# Minibinder mutations against a FeoA-like protein

The target is the ferrous iron transporter FeoA-like domain-containing protein from Gammaproteobacteria.

Target sequence: MSINGKTLASLKRGQKGVIAAVDASDPQVQRLMVLGLVEGAEVELAGCAIGGDPLEFRLFGTGISLRQEQARHFSVSAHEFGD

Starting binder: SNNYSMNGLNWFENDKLLDAFLAKQGNDEELIDSLAEVYKYAAEFKKKGIDDPEAILKLRNAFDRLLKAAKEGKKEDFLAAAKEFKDIAKKAMQ

This is the structural model for those sequences.
């Protein structure tokens, strides 16, 4: 849940976000943090599977798949150095 | 980041060191689980907004020991530091 409504699930294809907070109550989310989805990480939405789920993100040279319900646990800030 | 809060830990910069350690340990599930718990408790501590400088310092010190263990490739030291981090966070959130 995000007060400002912006999470990894909110990105459009090709958009980048910087993780600002993580709701780490779900063990699957905790494991995703071990993979690098932590505060400060810049993540890009590269696309999605047929049907719109899972979402395919790019995390600094690594592809990572999240279901939309998992992605909603990662709050993002506006990209401060965007184009 | 420019402070001593949990936000002041540069989680992303440390990720490379931690990934390398986990890979060299064969992606040991006990190590992965222990790190996942550290991140869980770090996130919960931050969410509670606790303004306890002593607890924050102890958490930073425990995390530094965890990083040192990762740098040295020492599994048992890593597990001990992760447990210490968890215990400090749990006590501070009581």
């Amino acid at each position: 849940m995000s007060i400002n409504g912006k999470t990894l699930a909110s990105l459009k294809r090709g958009q980048k976000g910087v993780i600002a907070a993580v709701d780490a109550s779900d063990p699957q989310v905790q494991r995703l943090m071990v993979l690098g989805l932590v505060e400060g990480a810049e993540v890009e939405l590269a696309g999605c599977a047929i049907g719109g789920d899972p979402l395919e993100f790019r995390l600094f040279g690594t592809g990572i798949s999240l279901r939309q319900e998992q992605a909603r646990h990662f709050s993002v800030s506006a990209h401060e150095f965007g184009d | 980041s420019n402070n001593y809060s949990m936000n002041g830990l540069n989680w992303f910069e440390n990720d490379k060191l931690l990934d390398a350690f986990l890979a060299k340990q064969g992606n040991d599930e006990e190590l992965i689980d222990s790190l996942a718990e550290v991140y869980k408790y770090a996130a919960e501590f931050k969410k509670k907004g606790i303004d306890d400088p002593e607890a924050i310092l102890k958490l930073r010190n425990a995390f530094d020991r965890l990083l040192k263990a990762a740098k040295e490739g020492k599994k048992e030291d890593f597990l001990a530091a992760a447990k210490e981090f968890k215990d400090i966070a749990k006590k501070a959130m009581q």

All structures and binding effects here are computed, not measured, and may be mistaken.

## Step 1: K to L at position 16

Q: A colleague thinks this variant binds more poorly than the starting design. Is that so?

A: No, it is predicted to bind more strongly and becomes the current lead. In the binder's first helix, K16 rests against target F60, whereas L16 has no consistent partner. No new contact explains the gain, though removing a charge beside an aromatic ring may help.

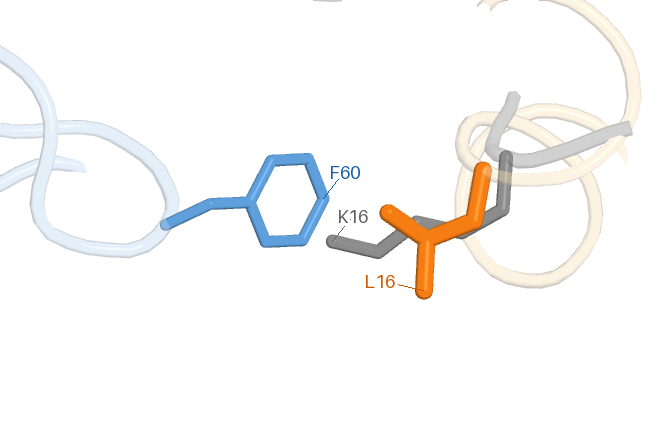
K to L at position 16 near target F60, with the old side chain gray, the new one orange and the target blue. In every panel, a dashed line is a polar contact in that particular model; the description keeps to bonds found in a majority of the models.

## Step 2: W to K at position 11, D to K at 33, L to E at 35

Q: Do these mutations improve recognition of the target?

A: No, predicted recognition worsens greatly, and the lead stands. Binder W11 and L35 cover target V38 and V34, while binder D33 forms a salt bridge with target R31. The variant cannot be placed reliably, plausibly because it sets charges against valines and a lysine against arginine.

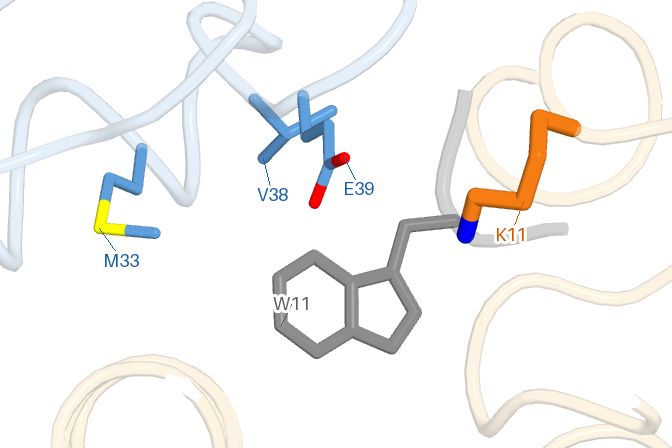
W to K at position 11, overlaid on the earlier pose, with target M33, V38 and E39.

## Step 3: K to R at position 46

Q: Does the arginine variant outperform the current lead?

A: No, it is predicted to underperform badly and is dropped. K46, in the binder's second helix, pairs with target E39 and hydrogen-bonds to the backbone of target A20. Arginine keeps the charge yet yields no dependable pose, suggesting that side-chain shape matters too.

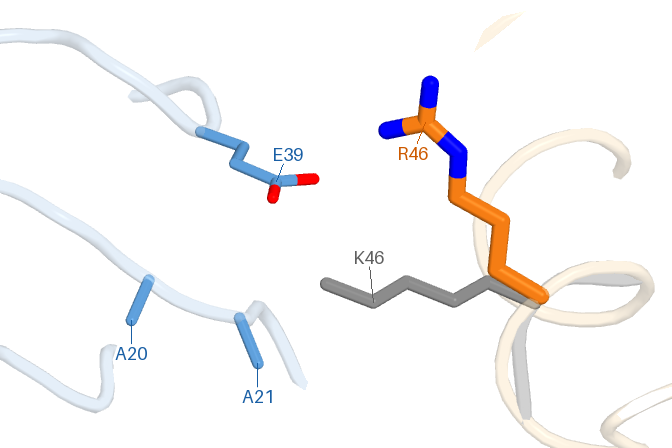
K to R at position 46, overlaid on the earlier pose, with target A20, A21 and E39.

## Step 4: G to N at position 8, L to M at 22, I to Y at 32

Q: Would you expect poorer binding than with the current lead?

A: Yes, modelled binding is far poorer, so none is kept. The binder's loop residue G8 has no lasting contact, its L22 grazes target V34, and its I32 lies against target R31. Tyrosine may crowd that spot, but the variant's placement is uncertain and no mutation can be singled out.

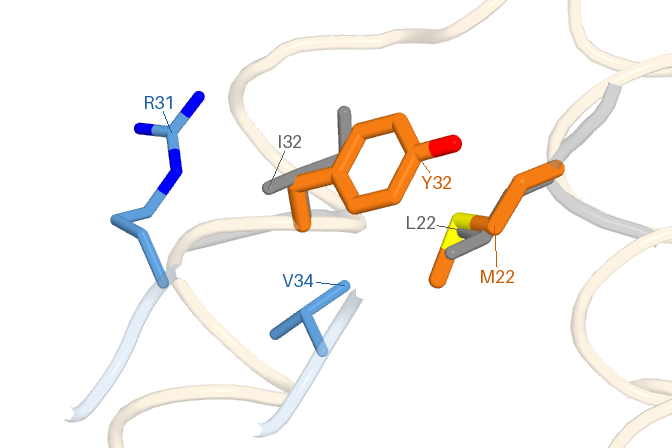
I to Y at position 32 and L to M at 22, overlaid on the earlier pose, with target R31 and V34.

## Step 5: D to T at position 15, I to G at 32

Q: Does this pair confer better recognition?

A: No, computed recognition worsens, and the lead is unchanged. Binder T15 settles against target G36, which D15 only brushes. Glycine, however, gives up I32's packing against target R31, and binder E29 loses its salt bridge to that arginine. Glycine may also loosen the second helix.

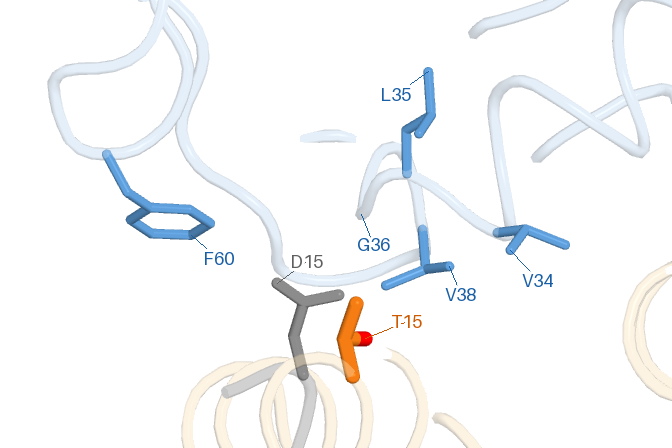
D to T at position 15, with target V34, L35, G36, V38 and F60.

## Step 6: L to A at position 22, Y to F at 39

Q: Is it fair to say this variant outperforms the current lead?

A: No, it falls far behind in the prediction and is set aside. Binder Y39 spans target M33, V34 and V38, while binder L22 hardly reaches V34. Losing the hydroxyl or the leucine's bulk could matter, but without a trustworthy pose the cause stays open.

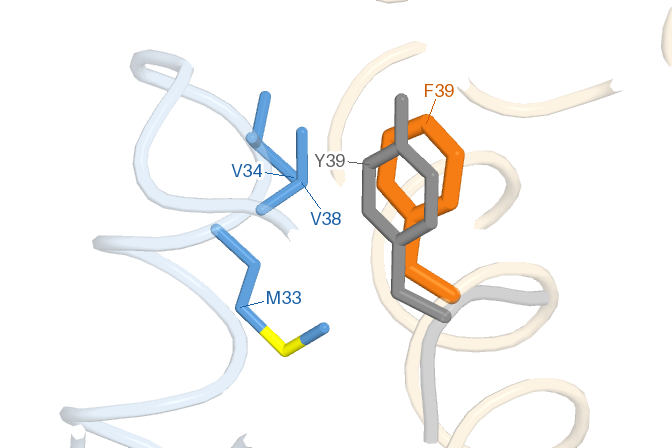
Y to F at position 39, overlaid on the earlier pose, with target M33, V34 and V38.

## Step 7: W to L at position 11, F to A at 12, D to Q at 19

Q: Does this variant bind more poorly, as a colleague suspects?

A: No, predicted binding is much stronger, and it becomes the current lead. Binder L11 retains the contact with target V38, and A12 sits against target G40 and A41, where F12 meets A41 and F60. Binder D19 only skims target V34, but Q19 hydrogen-bonds to its backbone and touches target L35. The smaller side chains and the new bond may both help seat the first helix.

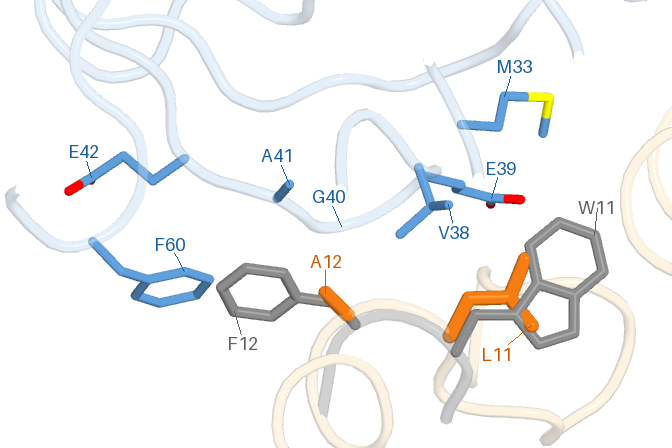
F to A at position 12 and W to L at 11, with target residues including V38, G40, A41 and F60.

## Step 8: D to K at position 15, K to N at 40

Q: Is target recognition improved?

A: No, it is predicted to worsen sharply, and the lead stays. Binder D15 lightly touches target V34, L35 and G36, and binder K40 leans on target Q30. The variant finds no convincing pose, perhaps through crowding at 15 or lost reach at 40.

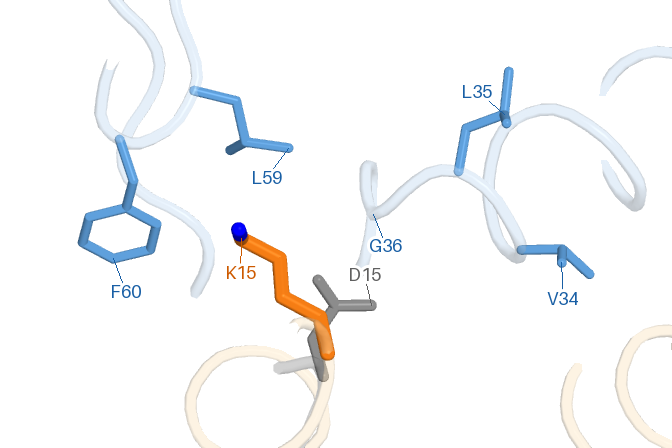
D to K at position 15, with target V34, L35, G36, L59 and F60.

## Step 9: K to D at position 40

Q: Does the aspartate variant beat the current lead?

A: No, its computed binding is far worse, so lysine stays. No reliable complex emerges. Short, negative aspartate probably cannot replace the long lysine chain that lies against Q30 on the target's helix.

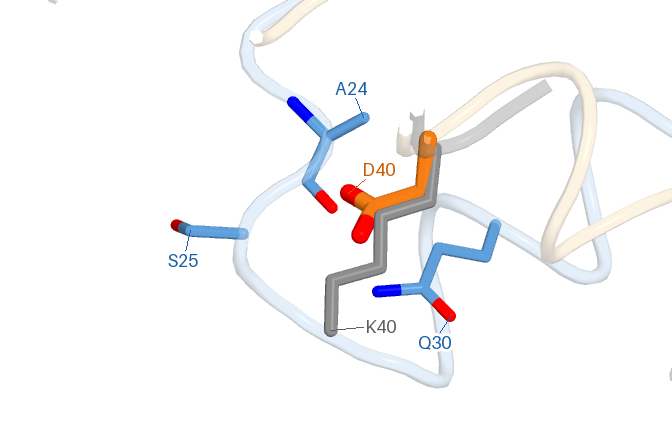
K to D at position 40, overlaid on the earlier pose, with target A24, S25 and Q30.

## Step 10: A to R at position 12, E to T at 29, I to S at 32

Q: A colleague expects weaker binding here. Do you agree?

A: Yes, it is modelled as much weaker, and the lead holds. Binder R12 meets target F60 instead of G40 and A41. Target R31 loses both its salt bridge with binder E29 and its packing with binder I32, roles that short, neutral polar residues seem unable to fill.

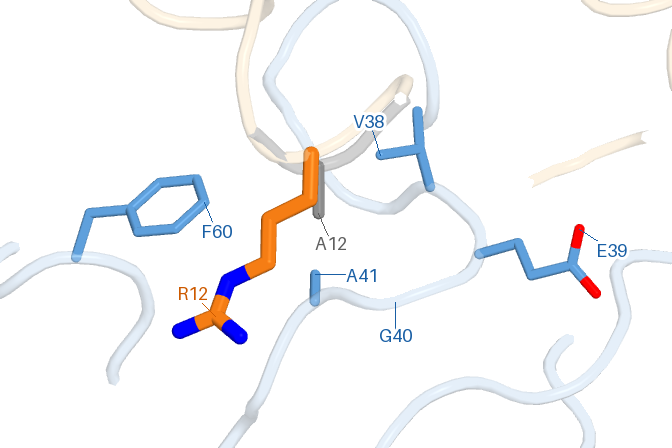
A to R at position 12, with target V38, E39, G40, A41 and F60.

## Step 11: I to E at position 32, K to D at 46

Q: Do these mutations confer improved recognition?

A: No, predicted recognition drops steeply, and neither is kept. Binder position 32 shifts from target R31 to V34, and binder A12 loses target A41. Binder D46 puts a negative charge beside target E39, likely turning attraction into repulsion.

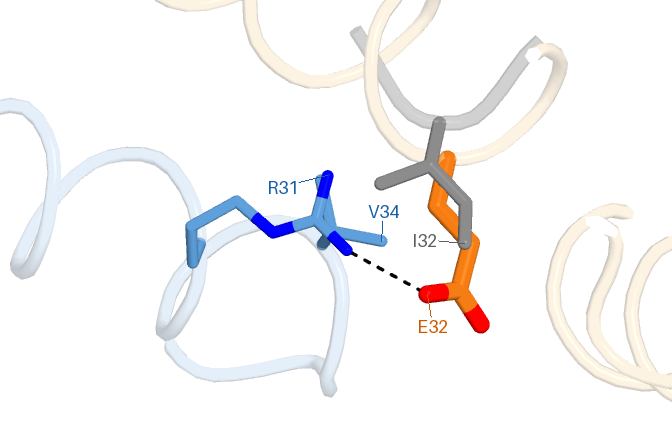
I to E at position 32, with target R31 and V34.

## Step 12: L to A at position 11, K to Y at 40

Q: Can we say this variant outperforms the current lead?

A: No, it is predicted to trail by a wide margin and is discarded. Binder Y40 reaches target A24 and S25 as well as Q30. Meanwhile, binder position 11 loses target V38, binder A12 trades target G40 and A41 for F60, and binder K46 loses its bond to target A20. Leucine may be what holds that region in register.

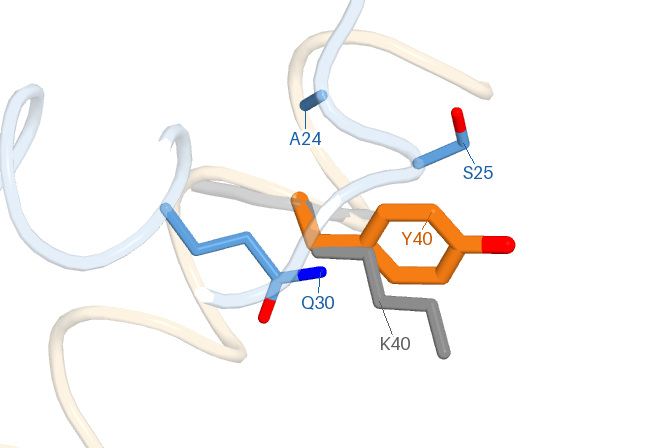
K to Y at position 40, with target A24, S25 and Q30.

## Step 13: A to T at position 12

Q: Is it true that the threonine variant binds more poorly?

A: Yes, predicted binding is weaker, so alanine stays. Both residues touch target G40 and A41, so the contacts do not explain it. Branched threonine may fit less snugly or suit the helix less well.

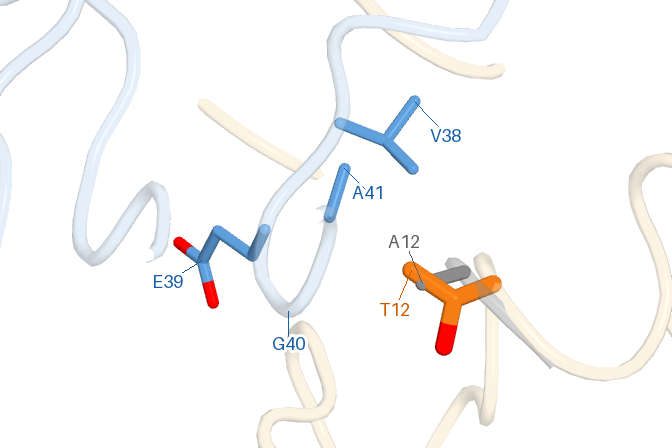
A to T at position 12, with target V38, E39, G40 and A41.

## Step 14: A to M at position 12, D to A at 15

Q: Does this pair improve recognition?

A: Yes, modelled recognition improves, making this the current lead. Binder M12 keeps target G40 and A41, and binder M12, A15 and L16 now gather around target F60. Binder Q19 gains a hydrogen bond to the backbone of target L35. Removing aspartate's charge may let this nonpolar patch close, though neither mutation is tested alone.

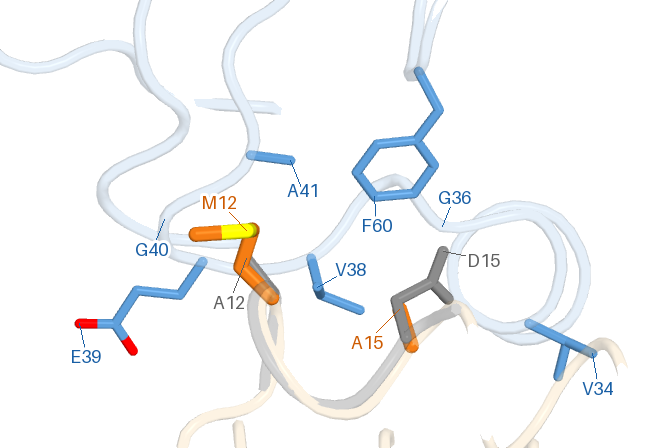
A to M at position 12 and D to A at 15, with target residues including G36, G40, A41 and F60.

## Step 15: M to A at position 12, Q to K at 19

Q: Does this variant outperform the current lead?

A: Yes, it is predicted to bind better and takes over as lead. Binder A12 gives up target F60 but keeps G40 and A41. Binder K19 preserves the backbone hydrogen bond to target L35 and also rests against that residue, a dual role suited to lysine's amine tip and hydrocarbon stem. Either mutation could supply the gain.

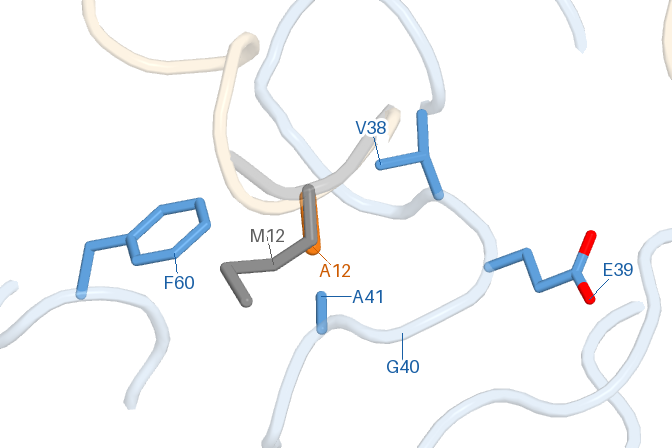
M to A at position 12, with target V38, E39, G40, A41 and F60.

## Step 16: L to F at position 16, K to F at 19

Q: A colleague thinks this variant binds less well. What is your view?

A: The prediction agrees: binding is weaker, and the lead remains. Unlike L16, binder F16 does not stay against target F60. Binder F19 still touches target L35 but cannot hydrogen-bond to it. Binder K46 gains a backbone bond to target A20, apparently too little to compensate.

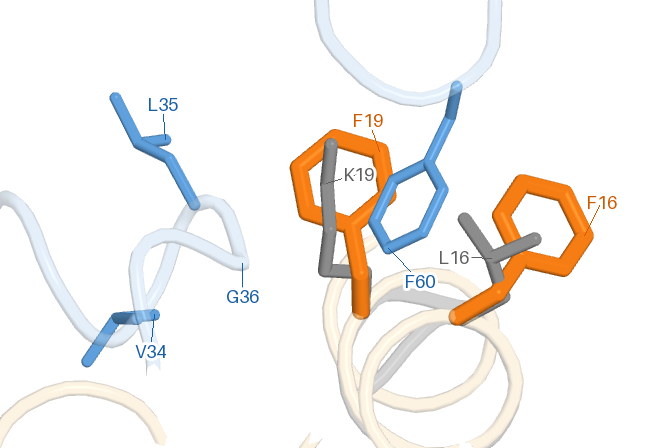
K to F at position 19 and L to F at 16, with target V34, L35, G36 and F60.

## What this target wants from a binder

The best design comes from step 15 and is predicted to bind far better than the start. It differs by carrying L11, A12, A15, L16 and K19.

Final binder: SNNYSMNGLNLAENALLLKAFLAKQGNDEELIDSLAEVYKYAAEFKKKGIDDPEAILKLRNAFDRLLKAAKEGKKEDFLAAAKEFKDIAKKAMQ

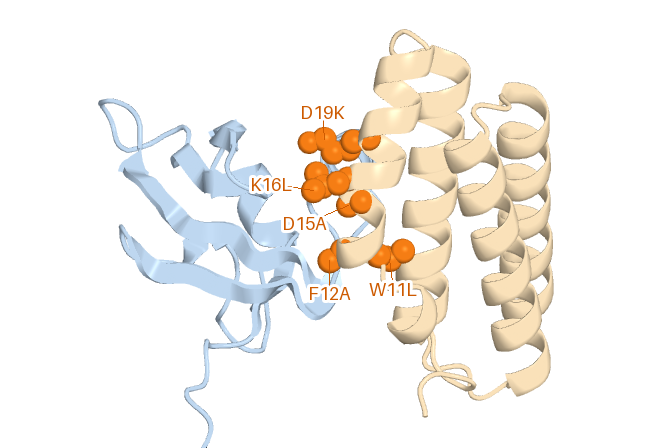
The final complex, with the target pale blue, the binder pale orange and side chains that differ from the start as orange spheres.

On the binder's first helix, the predictions favor modest nonpolar side chains: L11 against target V38, A12 against target G40 and A41, and A15 and L16 against target F60. At position 19 they favor a long hydrogen-bond donor that reaches the target's backbone.

On the second helix, they favor keeping the starting residues. Acidic E29 and D33 and aliphatic I32 surround target R31. Binder L35 and Y39 cover the hydrophobic patch around target V34, binder A36 and K40 meet target Q30, and binder K46 pairs with target E39.

Single mutations argue against threonine at binder position 12, aspartate at 40 and even arginine at 46. Combined mutations suggest, less directly, avoiding charges against the target's valines, like charges beside its R31 or E39, and phenylalanines at binder positions 16 and 19.